# Side-chain swaps in an antibody Fv against 5-hydroxyisourate hydrolase

The target is 5-hydroxyisourate hydrolase from Actinomycetota.

Target sequence (residues cited without a prefix): MATLSTHVLDTAAGRPAPGVPVTLLDAADAVLAEASTDADGRVGSLGGELTPGTYRLRFGVDGPFYPEIVVAFRIVADEHHHVPLLLSPFGYSTYRGS

Starting Fv (heavy chain H: and light chain L:, each numbered sequentially): VH: QVQLVQSGAEVKKPGSSVKVSCKASGGTLSKFQISWVRQAPGQGLEWMGWIIAAYDALNYAQKFQGRVIITADESSNTAYMELNSLKSEDTAVYYCAKVLNTSDDERKFGFFGGLDIWGQGTMVTVSS VL: DIVLTQTPLSLPVSLGDQASISCRSSQSFVYKNYEDYVHWYLQKPGQSPKLLIYKNSNLASGVPDRFSGSGSGTDFTLKISRVEAEDLGVYFCSQIDFSLHETFGAGTKLELK

Here is the predicted structure of the unmutated complex.
């Protein structure tokens, strides 16, 4: 079984972004889990144990340009997957962390 | 006080890979934002990507996405840049550099800062 | 990504001259307490680049006060009040966008006439 975590950094403020709503969706858009980022901008575990497949993370960032950011990704093996968000007012970056 | 020391020059064939190391002294590398910048002979500077290992934060230039892998090893205080599928136009000096952070706050980072400490550079030559 | 245009590409000077180098950004990123920031570097032959000015106008450690930086929005300038021999080399500006991608200008070679 795979696991999932995320991390939101507010790059304009230069610090982690706490209190950001994060929703995990499956391939059929069913909500599997919801959490908010903690004081360090983290969700250490979202959705518990997951099978390989296609998922989406929805970040409720409520920014000046992005009301939300939705990232589709694949869980490809029974291992931990870290999918962080680097958030700026008019840009963002996401990637598979190590 | 902080210093970055890079691995030595390399000669590579097209289609191969190179992995350049960047070892820090005078600080904890995993807490630095480490950028990789290259410079082809007689050319300007080209940003490749950066890492903050302690926060698992990573960013790649679009040009290198899929060919570059930037990592760090906390136990050796060393960052690495691996460039795959080398071509002759990848012949360049490769630099690692630390982003300046002027904040005393442990939770603040200088994502938009200048590169204040540079490694000595690593020449990578790609030829048949 | 940002495009940074430096002018001139070559700047011949005599020692003691004033020198002025321009960096123009294709984009402006002003938002709340963030403003556009440009950094300036000097690279002497055979050496790594050295940070001179960060965030438009702040002198890096050990940089003499004959160097100054200014500008905002899309237009930025590096000035040298009196050029010394140790100032010769290639000057680069850089900027980081909100995707945290860094762009360098093509460089300006400061050289003797």
């Amino acid at each position: 079984m795979a696991t999932l975590s995320t991390h939101v950094l507010d790059t304009a403020a230069g610090r982690p972004a706490p209190g950001v709503p994060v929703t995990l969706l499956d391939a059929a858009d069913a909500v599997l889990a919801e959490a908010s980022t903690d004081a360090d901008g983290r969700v250490g575990s979202l959705g518990g144990e997951l099978t390989p497949g296609t998922y989406r993370l929805r970040f409720g960032v409520d920014g000046p340009f992005y009301p939300e950011i939705v990232v589709a990704f694949r869980i490809v093996a029974d291992e931990h997957h870290h999918v962080p968000l680097l958030l700026s007012p008019f840009g963002y970056s996401t990637y598979r962390g190590s | 006080q902080v210093q970055l020391v890079q691995s030595g020059a390399e000669v590579k064939k097209p289609g191969s890979s190179v992995k350049v190391s960047c070892k820090a002294s005078g600080g904890t590398l995993s807490k630095f934002q480490i950028s990789w910048v290259r410079q082809a002979p007689g050319q300007g500077l080209e940003w490749m990507g950066w890492i903050i290992a302690a926060y698992d934060a990573l960013n790649y230039a679009q040009k290198f996405q899929g060919r570059v892998i930037i990592t760090a090893d906390e136990s050796s205080n060393t960052a690495y840049m691996e460039l795959n599928s080398l071509k002759s136009e990848d012949t360049a000096v490769y630099y690692c550099a630390k982003v300046l952070n002027t904040s005393d706050d442990e939770r603040k980072f200088g994502f938009f800062g200048g590169l204040d400490i540079w490694g000595q550079g690593t020449m990578v030559t790609v030829s048949s | 990504d940002i495009v940074l245009t430096q002018t001139p590409l070559s700047l011949p000077v005599s020692l003691g001259d004033q020198a002025s180098i321009s960096c123009r950004s294709s984009q402006s990123f002003v938002y709340k307490n963030y403003e556009d920031y440009v950094h300036w570097y000097l690279q002497k032959p055979g050496q790594s680049p050295k940070l001179l000015i960060y965030k438009n106008s702040n002198l890096a450690s050990g940089v003499p006060d004959r160097f100054s930086g200014s500008g905002s929005g899309t237009d930025f300038t590096l000035k040298i009040s009196r050029v010394e021999a140790e100032d010769l080399g290639v000057y680069f500006c850089s900027q980081i966008d909100f995707s945290l991608h860094e762009t360098f200008g093509a460089g300006t070679k400061l050289e003797l006439k």

All structures and outcomes here come from computation, and no affinity has been measured.

## The CDR loops around Gly14 and Phe90

Step 1 places valine in place of H:Lys108 (CDR-H3) and histidine in place of L:Phe98 (CDR-L3). Given these swaps, the variant is expected to surpass the starting design in binding. The lysine only grazes Ala13 and Gly14, whereas valine packs against Gly14 and Arg15 and removes a positive charge near that arginine. Histidine keeps the phenylalanine's backbone hydrogen bond to Ser88 and its packing on Ser88, Pro89 and Phe90, and adds a hydrogen bond to the Phe90 backbone. Either swap may contribute, and both enter the parent sequence.

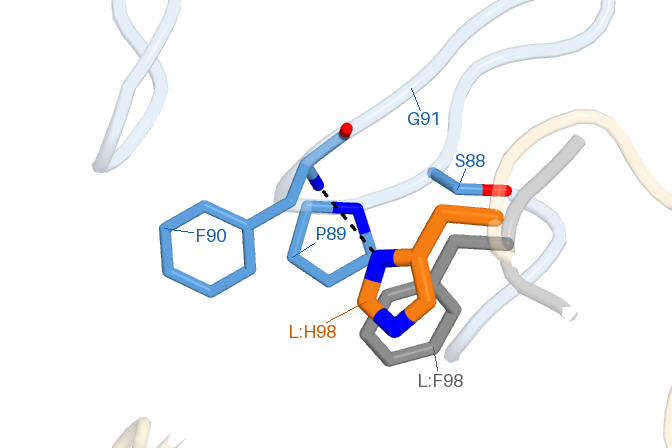
Histidine in place of L:Phe98 beside Ser88, Pro89 and Phe90, with the old side chain gray, the new one orange and target residues blue. Each close-up shows one of several predicted models, with close polar atoms joined by dashes; the text counts only contacts that most of the models share.

Step 2 has glutamate in place of H:Asp56 (CDR-H2) and phenylalanine in place of L:Tyr31 (CDR-L1). Judged against the parent sequence, the predicted hold is about as firm. The longer acid keeps the backbone hydrogen bond to Tyr95 and reaches Arg42 for a salt bridge, but gives up packing on Gly97 and Ser98 and a hydrogen bond to the Ser98 backbone. Phenylalanine retains Pro64 and Phe90 but loses Pro89, and H:Arg107 loses its salt bridge with Asp40. Gains and losses may cancel, and neither swap is kept.

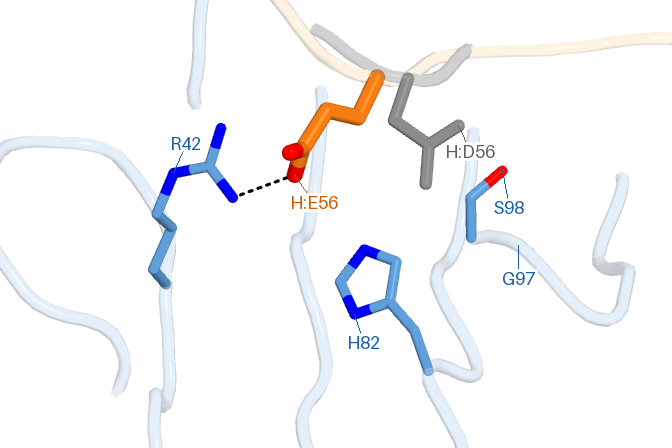
Glutamate in place of H:Asp56, with Arg42, His82, Gly97 and Ser98.

## CDR-H2 and the light-chain loops

Step 3 concerns arginine in place of H:Tyr55 (CDR-H2) and glutamate in place of L:Ser99 (CDR-L3). The pair is predicted to hurt binding greatly and is discarded. No reliable pose emerges, so only the old contacts are informative. The tyrosine rests on Leu9 and Pro16, with a backbone hydrogen bond to His7, while the serine merely brushes Tyr92 and Ser93. A cation plausibly suits that nonpolar patch poorly, although the glutamate could also be responsible.

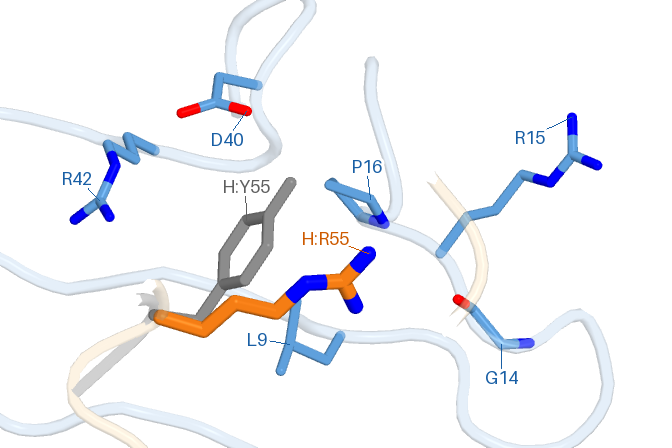
Arginine in place of H:Tyr55, overlaid on the parent pose near Leu9, Arg15, Pro16 and Arg42.

In step 4, given leucine in place of H:Asp56 and asparagine in place of L:Phe29 (CDR-L1), the variant is expected to fall short of the parent sequence. Leucine preserves the backbone hydrogen bond to Tyr95, but its side chain cannot bond to Ser98 and no longer lies against Gly97 or Ser98. Asparagine scarcely reaches Phe90, on which the phenylalanine packs. Both losses may matter, and the parent sequence stands.

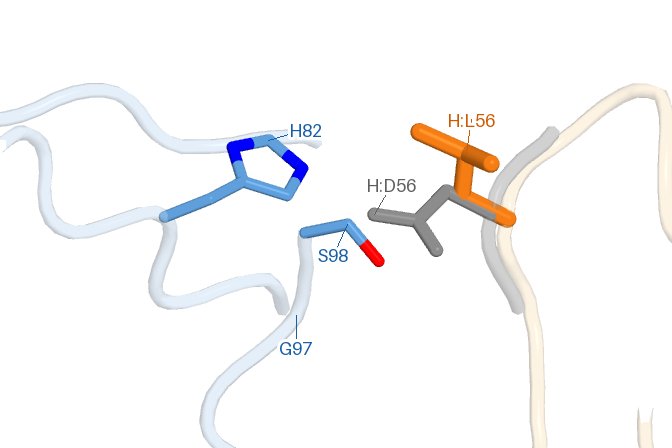
Leucine in place of H:Asp56, with His82, Gly97 and Ser98.

Step 5 introduces phenylalanine in place of H:Leu58 (CDR-H2) and arginine in place of L:Tyr31. Relative to the parent sequence, the modelled hold is far looser, and the pair is dropped. Phenylalanine extends the packing from Tyr95 to Gly97 and makes a backbone hydrogen bond to Tyr95. Arginine, however, finds no stable contact where tyrosine covers Pro64, Pro89 and Phe90. H:Ala54 and L:Tyr34 gain contacts, but H:Phe112, L:Phe29 and L:His98 lose packing. Removing a ring from this nonpolar surface is the likelier cause.

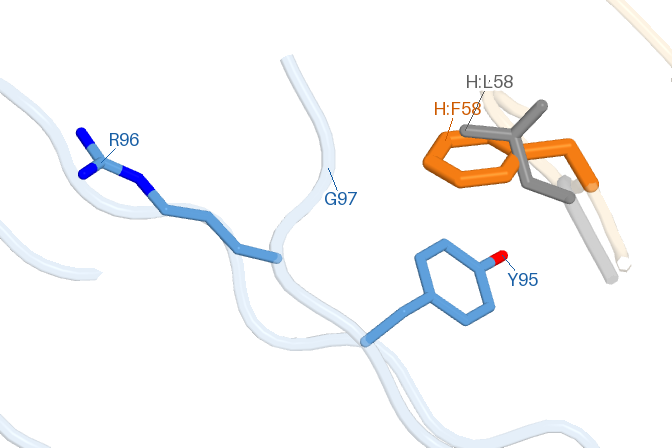
Phenylalanine in place of H:Leu58, with Tyr95, Arg96 and Gly97.

Step 6 takes up valine in place of H:Ala57 (CDR-H2) and glutamate in place of L:Phe29. Predicted binding suffers severely, and the parent sequence is retained. The variant has no dependable pose. Alanine lightly touches Leu9, Leu86 and Tyr95, where a branched side chain may lack room, and glutamate substitutes a charge for a ring that packs on Phe90.

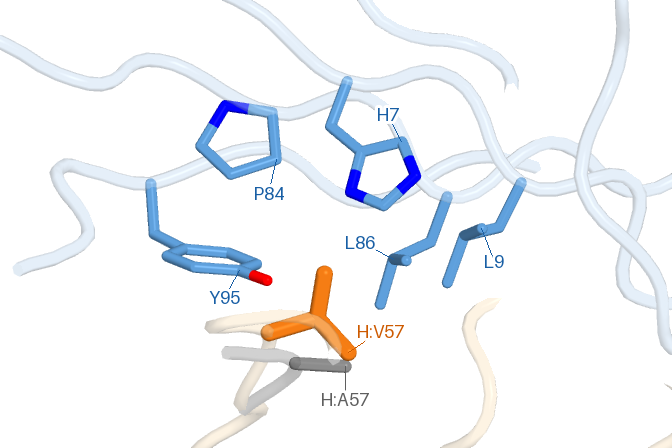
Valine in place of H:Ala57, with His7, Leu9, Pro84, Leu86 and Tyr95.

## CDR-H3 and its neighbours, from Thr11 to Phe90

In step 7, given asparagine in place of H:Phe112 (CDR-H3) and threonine in place of L:His98, the variant is expected to bind less well than the parent sequence. Asparagine fails to maintain the ring's contact with Thr11. Threonine still packs on Phe90 but loses Ser88, Pro89 and the histidine's hydrogen bonds. New packing by H:Phe109 on Gly14 and Arg15, and by L:Tyr34 on Pro89, apparently does not compensate for the smaller side chains. Neither swap is kept.

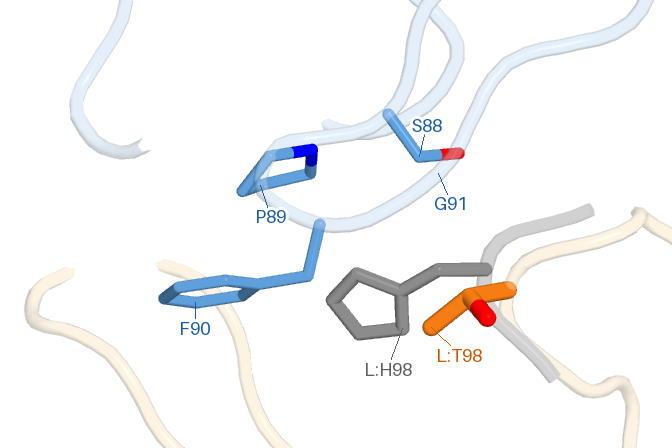
Threonine in place of L:His98, with Ser88, Pro89, Phe90 and Gly91.

Step 8 has tyrosine in place of H:Phe111 (CDR-H3) and asparagine in place of L:Tyr31. Compared with the parent sequence, the predicted hold is much weaker, with no credible pose, and both are set aside. The phenylalanine sits against Leu9, Thr11 and Gly14, where an added hydroxyl may lack space or a partner. Asparagine probably cannot cover Pro64, Pro89 and Phe90 as tyrosine does.

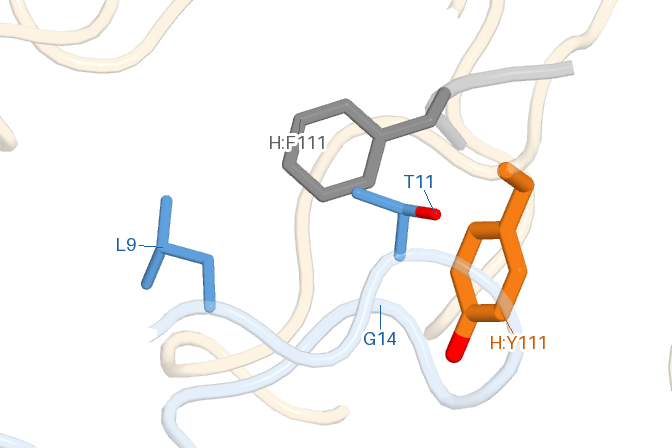
Tyrosine in place of H:Phe111, overlaid on the parent pose near Leu9, Thr11 and Gly14.

Step 9 turns to isoleucine in place of H:Phe109 and tyrosine in place of H:Phe112, both in CDR-H3. Together they are predicted to help binding and are carried forward. Isoleucine preserves the main-chain hydrogen bond with Gly14 and adds packing there. Tyrosine keeps a ring on Thr11 and hydrogen bonds to Thr11 and Ser88, whose polar groups suit its hydroxyl. These gains seem to outweigh a change at H:Arg107, which loses its salt bridge with Asp40 and now lies near the like-charged Arg15.

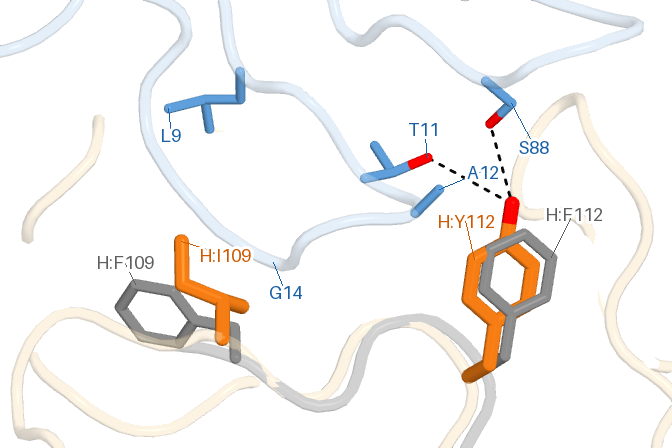
Tyrosine in place of H:Phe112 and isoleucine in place of H:Phe109, with Leu9, Thr11, Gly14 and Ser88.

In step 10, given leucine in place of H:Arg107 (CDR-H3) and serine in place of L:His98, the variant is expected to trail the parent sequence and is not adopted. Leucine removes the like charge near Arg15 but only skims that residue and Gly14. Serine keeps the hydrogen bonds to Ser88 and the Phe90 backbone yet loses the packing on Ser88, Pro89 and Phe90. Together with step 7, this suggests that the ring at L:98 matters as well as its polarity.

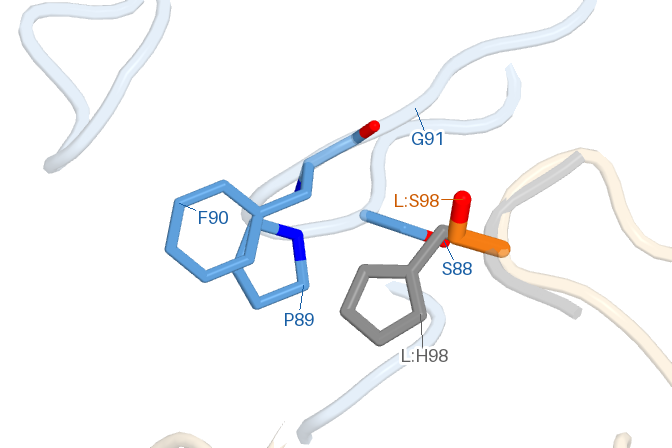
Serine in place of L:His98, with Ser88, Pro89, Phe90 and Gly91.

Step 11 combines tyrosine in place of H:Ala54 (CDR-H2) with phenylalanine in place of L:Tyr31. Against the parent sequence, the computed hold is far looser, so neither stays. Alanine hardly meets Arg42, while the new tyrosine bonds to it through the backbone. Phenylalanine again loses Pro89. In addition, L:Phe29 leaves Phe90, L:His98 loses its bond to the Phe90 backbone, and L:Leu100 leaves Leu86. The same light-chain swap appears tolerated in step 2, so bulk at H:54 may be shifting the Fv, although the parent sequences differ.

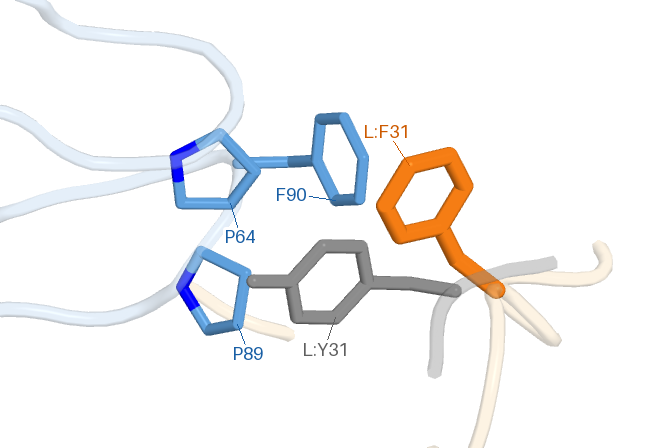
Phenylalanine in place of L:Tyr31, with Pro64, Pro89 and Phe90.

Step 12 concerns glutamate in place of H:Arg107 and threonine in place of L:Ser99. The pair is predicted to improve binding and joins the parent sequence. Glutamate makes only glancing contact with Gly14 and Arg15, and threonine, like serine, just brushes Tyr92 and Ser93. New contacts therefore do not explain the gain. Exchanging a positive charge for a negative one near Arg15 is a plausible reason, but the threonine's share is unknown.

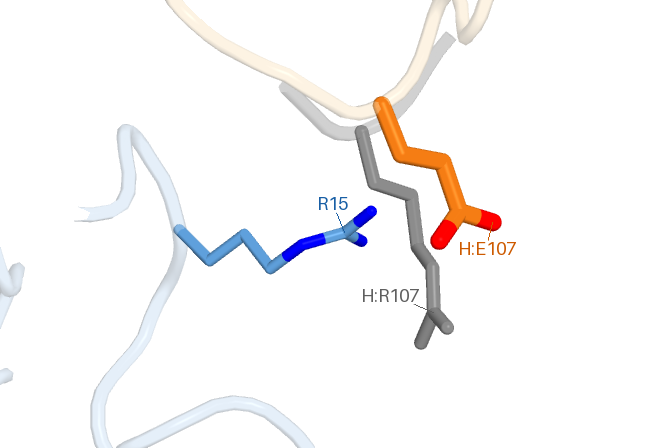
Glutamate in place of H:Arg107, with Arg15.

## The surfaces around Tyr95, Thr11 and Leu86

In step 13, given tryptophan in place of both H:Asp56 and H:Tyr112, the variant is expected to fall far short of the parent sequence and is discarded. It yields no trustworthy pose. The aspartate fits against Gly97 and Ser98, and the tyrosine links Thr11 with Ser88. A bulky indole probably cannot reproduce the hydrogen bonding at either site.

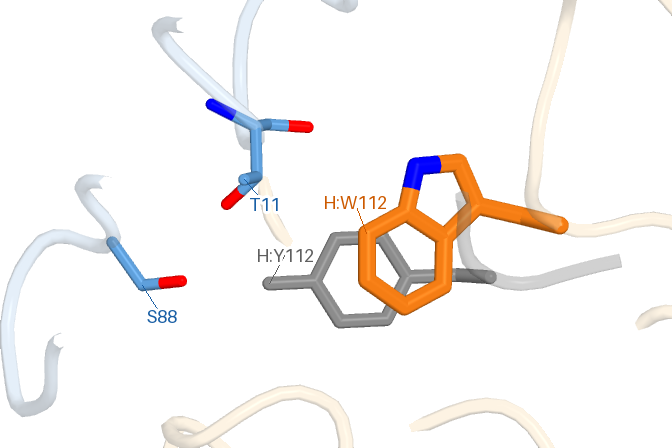
Tryptophan in place of H:Tyr112, overlaid on the parent pose near Thr11 and Ser88.

Step 14 has histidine in place of H:Tyr55 and tyrosine in place of L:Leu100 (CDR-L3). Set beside the parent sequence, the predicted hold is much looser, no pose is reliable, and neither swap is retained. Histidine offers less nonpolar surface for the tyrosine's partners His7, Leu9 and Pro16. The new tyrosine may be too large for the leucine's place against Thr11 and Leu86.

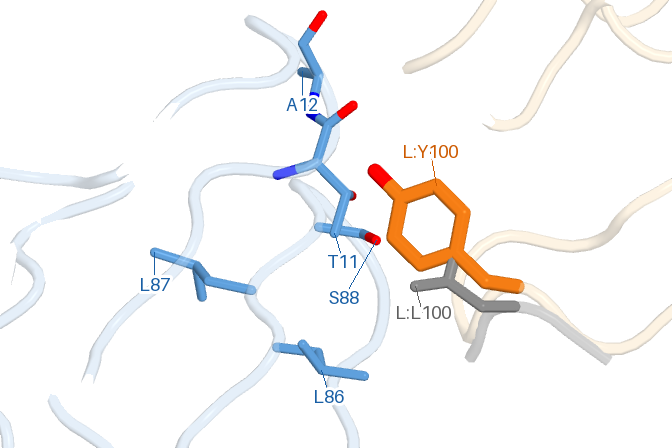
Tyrosine in place of L:Leu100, overlaid on the parent pose near Thr11, Leu86 and Ser88.

Step 15 examines phenylalanine in place of H:Asp56 and valine in place of H:Leu58. Modelled binding declines sharply, without a convincing pose, and the parent sequence is unchanged. Both original residues bond to Tyr95 through their backbones. Phenylalanine cannot supply the aspartate's bond to Ser98, and the shorter valine may not match the leucine's packing on Tyr95.

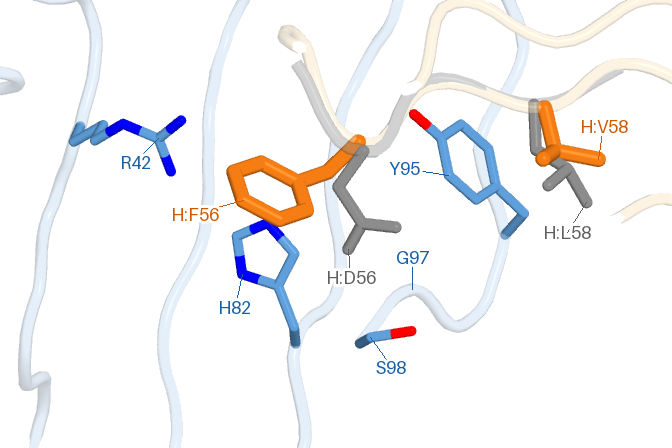
Phenylalanine in place of H:Asp56 and valine in place of H:Leu58, overlaid on the parent pose near Tyr95, Gly97 and Ser98.

In step 16, given asparagine in place of H:Glu107 and glycine in place of L:Leu100, the variant is expected to bind far less well than the parent sequence and is dropped. Asparagine stays peripheral, grazing Gly14, Arg15 and Pro16 without the negative charge. Glycine loses the packing on Thr11 and Leu86. H:Tyr55 and H:Asp56 gain contacts with His7 and His82 respectively, but H:Val108 leaves Arg15 and H:Tyr112 loses its hydrogen bonds. The leucine may thus support the neighbouring CDR-H3 as well as touch the target.

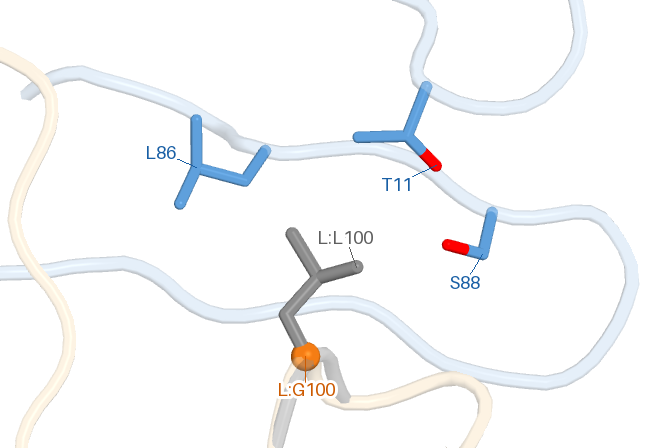
Glycine in place of L:Leu100, with Thr11, Leu86 and Ser88.

## The complete interface

The best design overall is that of step 12, carrying H:Glu107, H:Val108, H:Ile109, H:Tyr112, L:His98 and L:Thr99. It is predicted to bind far better than the starting design, with moderate confidence in the modelled interface.

Final Fv: VH: QVQLVQSGAEVKKPGSSVKVSCKASGGTLSKFQISWVRQAPGQGLEWMGWIIAAYDALNYAQKFQGRVIITADESSNTAYMELNSLKSEDTAVYYCAKVLNTSDDEEVIGFYGGLDIWGQGTMVTVSS VL: DIVLTQTPLSLPVSLGDQASISCRSSQSFVYKNYEDYVHWYLQKPGQSPKLLIYKNSNLASGVPDRFSGSGSGTDFTLKISRVEAEDLGVYFCSQIDHTLHETFGAGTKLELK

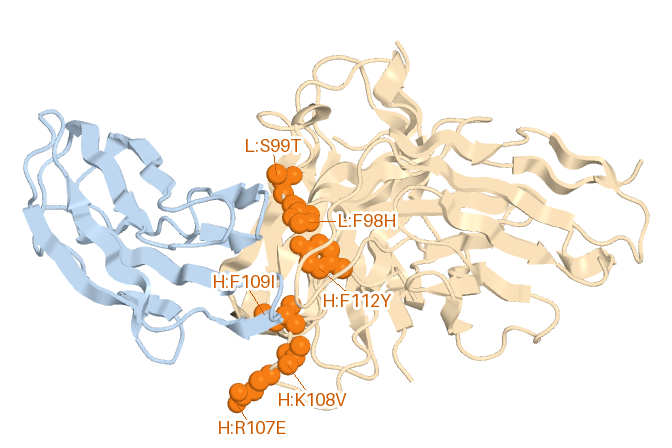
The whole final complex, with the target pale blue, the binder pale orange and side chains that differ from the start as orange spheres.

Because every step pairs swaps, preferences at single positions remain inferences. The predictions favor nonpolar cover over the target's hydrophobic patches: H:Tyr55 and H:Phe111 on Leu9, H:Trp50 and L:Leu100 on Leu86, H:Leu58 on Tyr95, and the rings of L:Phe29 and L:Tyr31 on Phe90. They also favor rings that both pack and hydrogen bond, with H:Tyr112 at Thr11 and Ser88 and L:His98 along Ser88 to Phe90.

Near Gly14 and Arg15, the models prefer branched aliphatic residues at H:108 and H:109 and an acidic setting, provided by H:Glu107 and by H:Asp105, which forms a salt bridge with Arg15. At the target's C-terminal end they prefer an acid at H:56. They disfavor hydrophobic residues at that position, added bulk at H:54, H:57 or H:112, either glycine or tyrosine at L:100, and charged or small polar replacements for the rings around Pro89 and Phe90.